Design review of a nanobody against TrbM

The target was TrbM, a bacterial conjugal transfer protein. The site combined a short strand near the start of the chain with a neighboring patch of helices and loops.

Target sequence: MKNTVITAVLLCAFAAGTAHAEEKADPNDPCVMVLCLAGKLDGSSPVECDPMYKSFMSIRKKNKHGFLPNHTADARKKKLNECPAADAGTVNKIISSFGRLKSF

Starting nanobody: QVQLQESGGGLVQAGGSLRLSCAASGSVRNRAFGGWYRQAPGKQRELLASILGPRFTIYADSVKDRFTISRDNAKNTVYLQINSLKPEDTAVYYCNSLQGESPGTARIYWGQGTQVTVSS

All structures and binding outcomes here were computed, not measured. Numbering is sequential along each chain and follows no antibody scheme.

At the start, binder Ala106, Ile108 and Trp110 formed backbone hydrogen bonds along the target's Ala21 to Ala25 stretch. Binder Phe33, Ser50 and Ile58 gathered around target Leu35, while binder Arg31 and Arg107 made salt bridges with target Glu48 and Glu22, respectively.

In round 1, G104R/I108V was predicted to leave complex formation about unaffected. In CDR3, Gly104 had only grazed target Pro51, and the arginine brought its positive charge near target Lys54. Val108 kept the isoleucine's backbone bond to target Glu23 and its packing against Ala25, suggesting that a smaller side chain sufficed there. The starting design remained the running best.

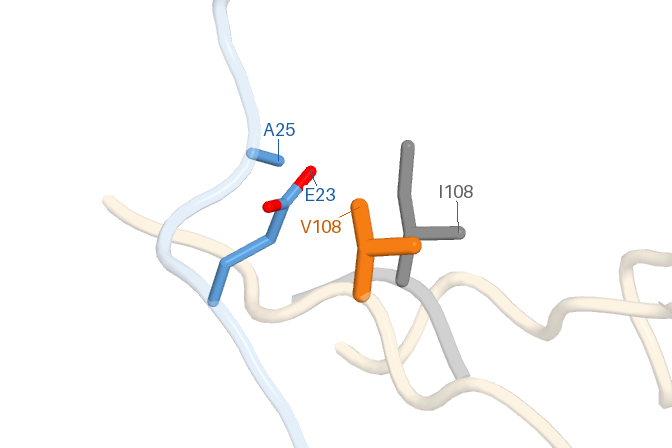
I108V beside target Glu23 and Ala25, with the old side chain in gray, the new one in orange and target residues in blue. Dashes in these pictures mark polar contacts in a single prediction; the discussion ignores those that don't recur across predictions.

Round 2 tried I58V in CDR2, and its predicted affinity trailed that of the running best. Ile58 had rested against target Leu35. Valine is one carbon shorter and may have filled that hydrophobic contact less well, although the variant could not be placed reliably on the target.

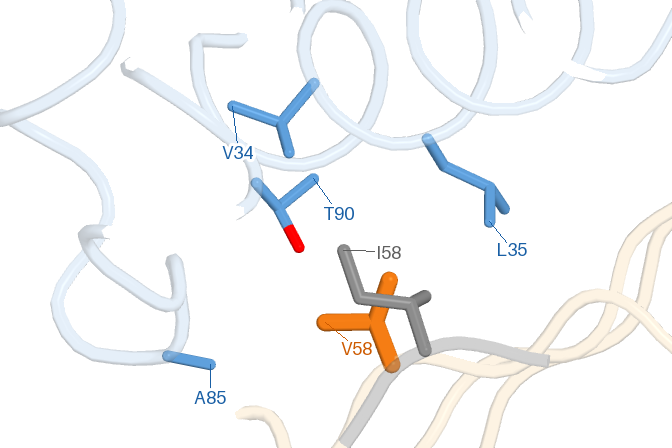
I58V with target Val34, Leu35, Ala85 and Thr90.

Given R31H/A106Y in round 3, the model expected diminished binding. Arg31 in CDR1 had paired with target Glu48, and Ala106 in CDR3 had bonded to the backbone of target Ala25. A mostly neutral histidine could have forfeited the salt bridge, or tyrosine could have crowded the backbone pairing, but no dependable structure emerged to show either.

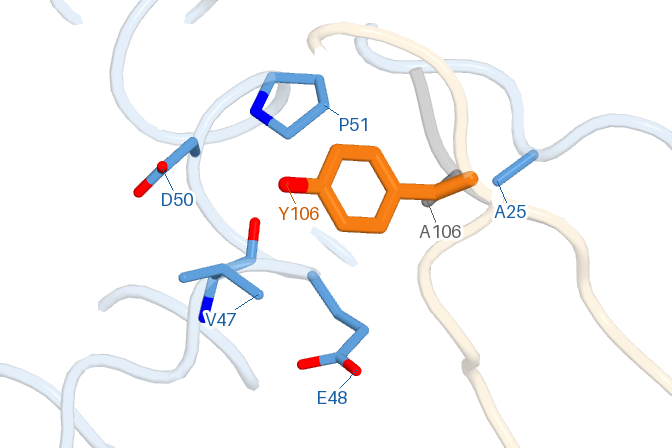
A106Y laid onto the earlier design's pose, near target Ala25, Glu48 and Pro51.

In round 4, L52W/Y109Q was predicted to disfavor complex formation. Leu52 in CDR2 had lain against target Pro46, and Tyr109 in CDR3 against target Glu22. The variant's placement was uncertain, leaving both the bulk of tryptophan and the loss of the tyrosine ring as possible causes.

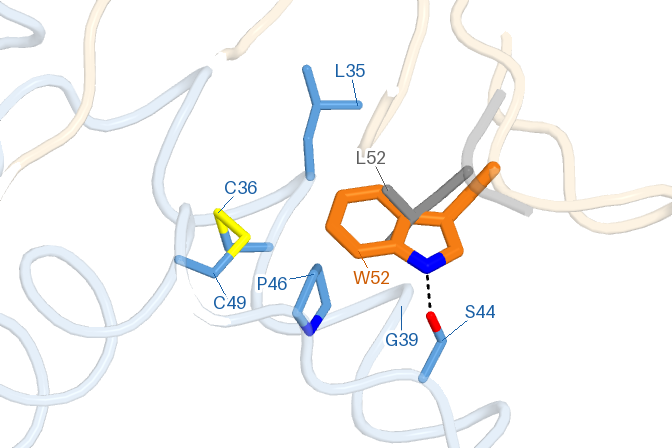
L52W among target Leu35, Cys36, Gly39 and Pro46.

Round 5 brought F33V/A106V, whose computed affinity exceeded that of the running best. In CDR1, Phe33 had touched target Leu35, whereas Val33 met Pro46. Val106 kept the backbone bond to target Ala25 and added packing against Ala25, Glu48 and Pro51, plausibly filling space that alanine had left empty. Binder Arg29 also gained a salt bridge to target Glu48, and binder Leu52 and Ile58 reached target Cys36 and Val34, respectively, though binder Trp110 lost its packing against Glu23. Both changes were carried forward, their separate contributions unknown.

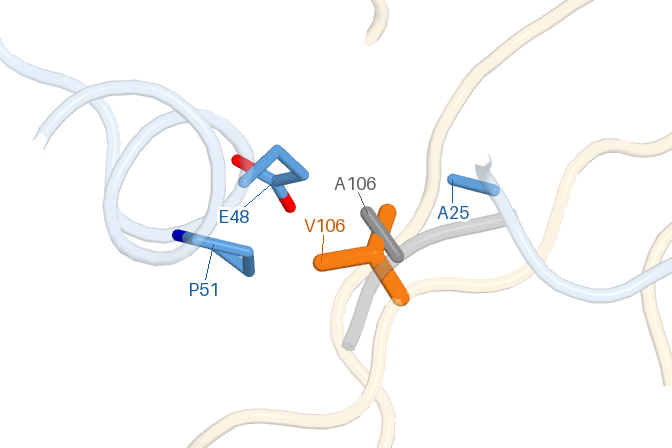
A106V with target Ala25, Glu48 and Pro51.

With L98V/G104R in round 6, the model expected greatly diminished binding. Leu98 in CDR3 had leaned on target Glu48, Gly104 had hardly reached target Pro51, and the variant found no convincing bound position. G104R had been tolerated in round 1, which cast suspicion on the shortened residue 98, but the background differed.

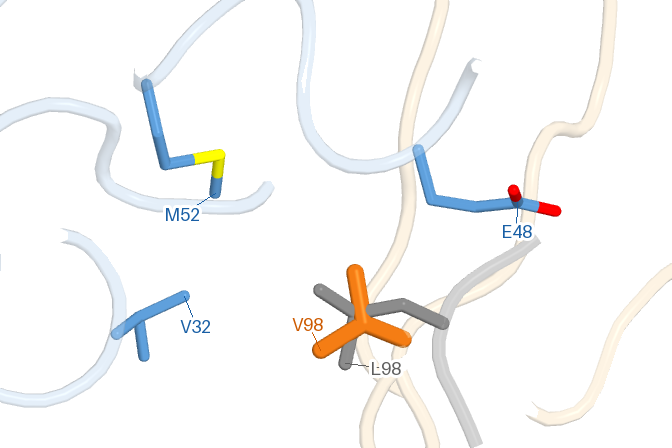
L98V with target Val32, Glu48 and Met52.

In round 7, R107K was predicted to leave complex formation essentially unchanged. Lysine preserved this CDR3 position's salt bridge with target Glu22 but lacked the arginine's packing against Glu22 and Glu23. The bridge from binder Arg29 to target Glu48 also disappeared, so those lost contacts seemed to matter little. The change was not kept.

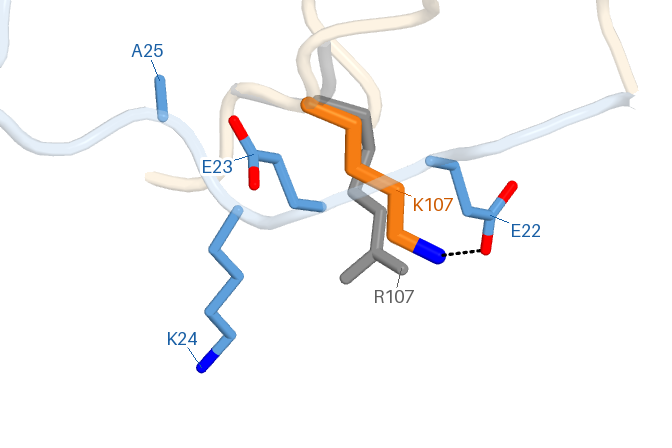
R107K alongside target Glu22, Glu23, Lys24 and Ala25.

The modelled affinity conferred by Q99F/G104V in round 8 fell below that of the running best. Both CDR3 positions stayed peripheral: residue 99 brushed target Glu48 before and after, and Val104 skimmed Lys54 as well as Pro51. The added hydrophobic surface apparently found little to cover, while binder Arg29 lost its bridge to target Glu48 and binder Val33 left Pro46.

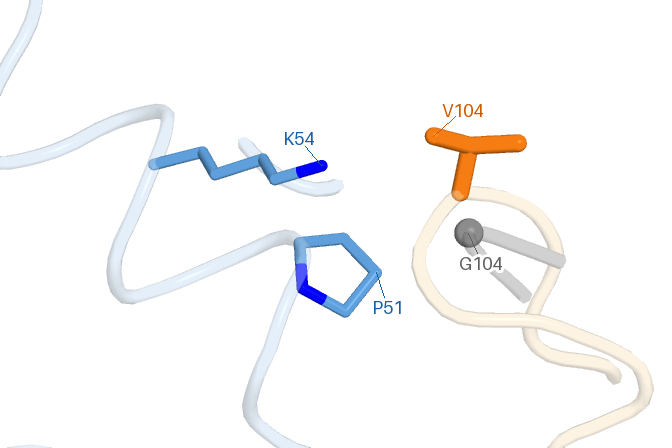
G104V near target Pro51 and Lys54.

Given L52F/R107Y in round 9, weaker binding was expected. Phe52 retained the leucine's contacts with target Leu35, Cys36, Gly39 and Pro46 but not Ser44. Tyr107 lay along target Glu22 to Lys24, without the arginine's salt bridge. The nanobody shifted, gaining contacts with target Asp42, Cys49 and Pro84 while losing those of its own Arg29, Leu47 and Ser50 with target Glu48, Cys31 and Leu35. Either ring could have forced the move.

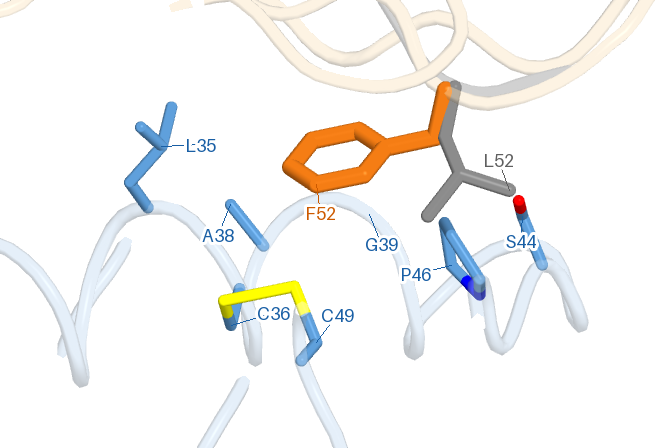
L52F with the old binder laid onto the new pose, near target Leu35, Cys36, Gly39, Ser44 and Pro46.

Round 10 applied I58V to the design carrying F33V/A106V, where it was predicted to strongly disfavor complex formation. Ile58 by then touched target Val34, Leu35 and Ala85, and valine again yielded no trustworthy complex. Losses from the same lone change in two backgrounds suggested that this hydrophobic patch needed the reach of isoleucine.

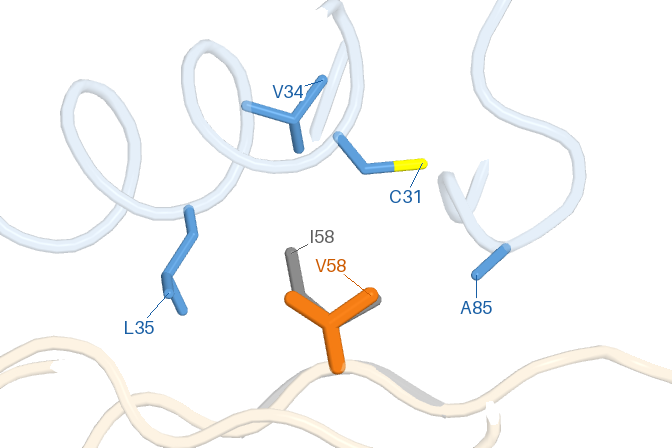
I58V laid onto the earlier design's pose, with target Cys31, Val34, Leu35 and Ala85.

In round 11, the predicted affinity conferred by R107I/I108A surpassed that of the running best. Ile107 gave up the salt bridge and packing with target Glu22 but stayed against Glu23. Ala108 no longer packed against target Glu23, yet kept its backbone bond there and its contact with Ala25. Binder Phe56, Leu98 and Trp110 gained packing against target Asp42, Ala25 and Glu23, respectively, although Phe56 left Leu35. The smaller side chains may together have let their neighbors settle closer, and both were carried forward.

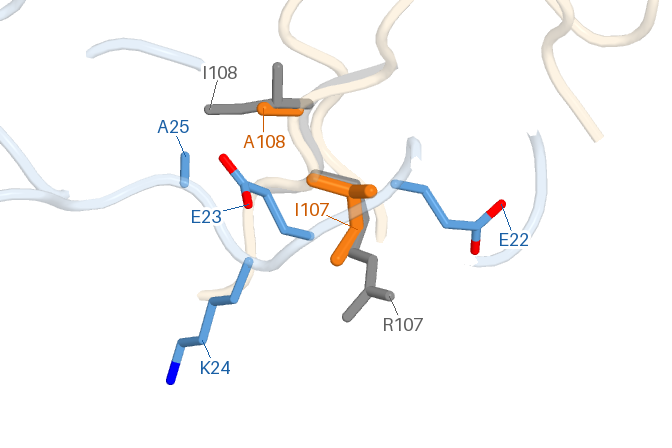
R107I/I108A alongside target Glu22, Glu23, Lys24 and Ala25.

For I51F/L98T in round 12, the model expected reduced binding. Residue 51 in CDR2 scarcely met target Leu35 in either form. Thr98 held on to target Glu48 but lost the leucine's contact with Ala25, and the nanobody moved, picking up other contacts with Leu35, Ser44 and Glu48. As in round 6, a shorter residue 98 was a plausible but unisolated cause.

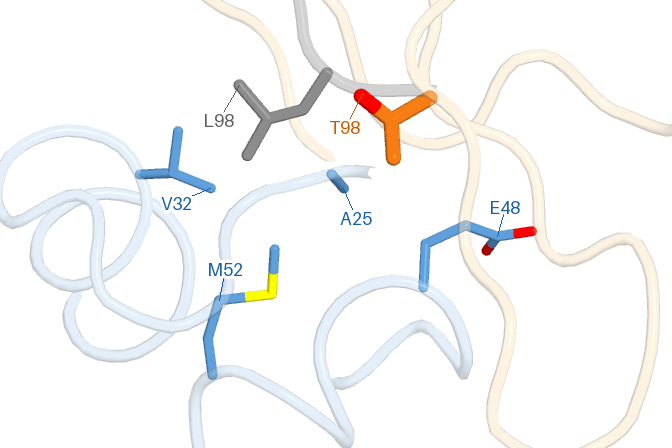
L98T with target Ala25, Val32, Glu48 and Met52.

In round 13, R55S was computed to have little effect on complex formation. Arg55 in CDR2 had formed a salt bridge with target Asp42, whereas serine made no lasting contact. New packing of binder Leu52 against target Ser44, and of binder Phe56 against Leu35, may have compensated. The running best kept its arginine.

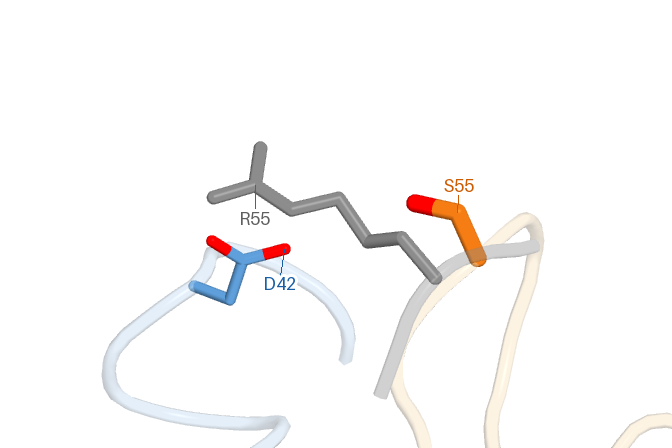
R55S near target Asp42.

Round 14 tested V106M, and its predicted affinity trailed that of the running best by a wide margin. Val106 had combined a backbone bond to target Ala25 with packing among Ala25, Glu48 and Pro51. Methionine gave no reliable bound structure; its longer, unbranched side chain perhaps could not fit while the backbones stayed paired.

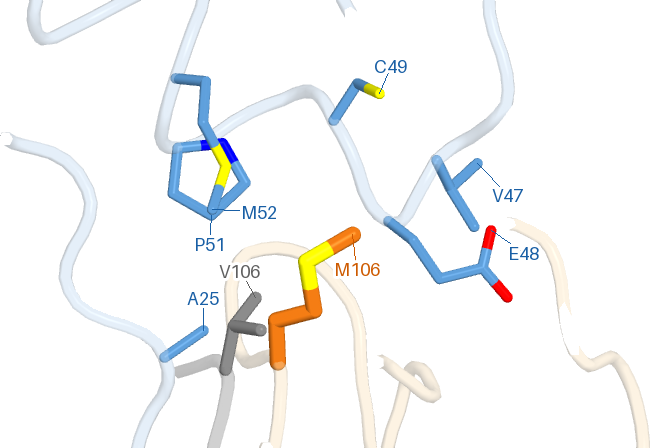
V106M among target Ala25, Glu48, Pro51 and Met52.

Given S50Q/I51P in round 15, much weaker binding was expected. In CDR2, Ser50 had sat against target Leu35, which Ile51 touched only lightly, and the variant's contacts could not be established. Glutamine may have been too large, or proline, which lacks a backbone amide hydrogen, may have distorted the binder's strand.

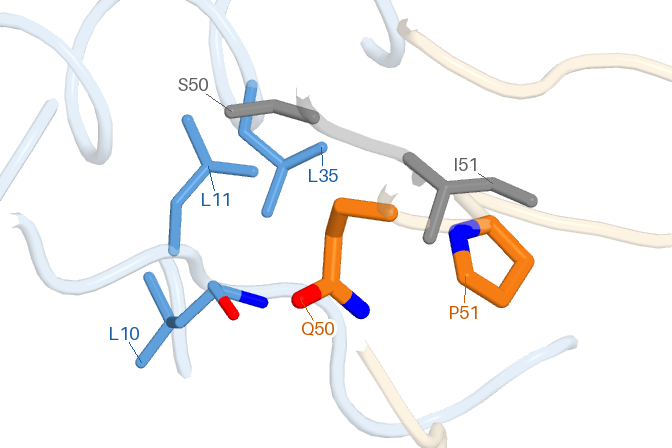
S50Q/I51P with target Leu10, Leu11 and Leu35.

In round 16, N30H/F56Y was predicted to leave complex formation much as it was. Asn30 in CDR1 had been marginal to target Glu48, and histidine made no consistent contact. Phe56 in CDR2 had covered target Ala38, Gly39 and Asp42, while tyrosine kept only Ala38. The contacts did not explain why that loss cost so little, and neither change was kept.

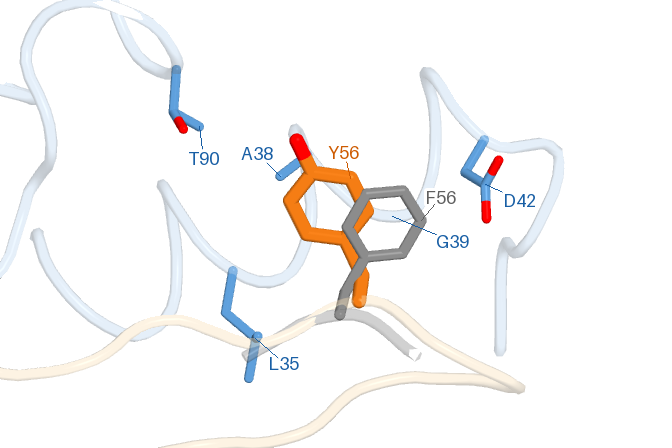
F56Y with target Leu35, Ala38, Gly39 and Asp42.

In round 17, the computed affinity conferred by F56T far exceeded that of the running best. Threonine preserved the packing against target Ala38 and Gly39 and made a hydrogen bond to Asp42, which phenylalanine had merely touched. Binder Arg55 also gained packing against Asp42, while binder Ala32 and Trp110 lost theirs against target Pro46 and Ala21. The short side chain probably placed a hydroxyl where the carboxylate could accept it, as the much longer tyrosine had not. The change was kept.

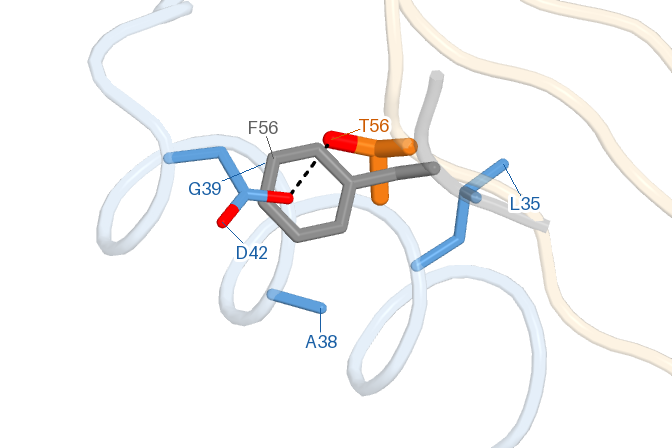
F56T with target Leu35, Ala38, Gly39 and Asp42.

The best design overall carried F33V/F56T/A106V/R107I/I108A. It was predicted to bind far better than the starting nanobody, and its interface was modelled with confidence.

Final nanobody: QVQLQESGGGLVQAGGSLRLSCAASGSVRNRAVGGWYRQAPGKQRELLASILGPRTTIYADSVKDRFTISRDNAKNTVYLQINSLKPEDTAVYYCNSLQGESPGTVIAYWGQGTQVTVSS

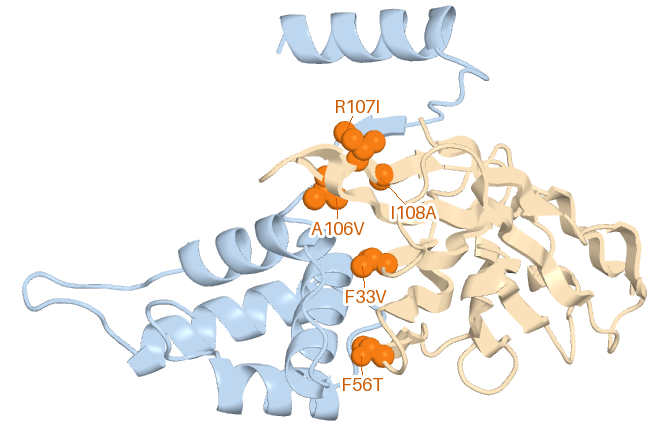
The whole final complex, with the target in pale blue, the binder in pale orange and side chains that differ from the start as orange spheres.

Along the target's Ala21 to Ala25 stretch, the predictions favored backbone pairing through binder positions 106, 108 and 110. A compact valine suited position 106, between target Ala25, Glu48 and Pro51, though its gain was shared with binder Val33 against Pro46. Isoleucine at 107 and alanine at 108 were favored as a pair, and a salt bridge to target Glu22 was dispensable. On the helical patch, the predictions favored binder Ile58 against target Leu35 and Ala85, a small Ser50 beside Leu35, Leu52 spanning Leu35 to Pro46, and Leu98 between Ala25 and Glu48. The clearest single gain came from a short hydrogen bond donor, threonine, at binder position 56 facing target Asp42.

The predictions argued most directly against shortening binder Ile58 to valine or lengthening Val106 to methionine. Aromatic residues at 52 or 106, shorter residues at 98 and S50Q/I51P also fared poorly, though only within paired changes, as did extra hydrophobic bulk at the peripheral positions 99 and 104.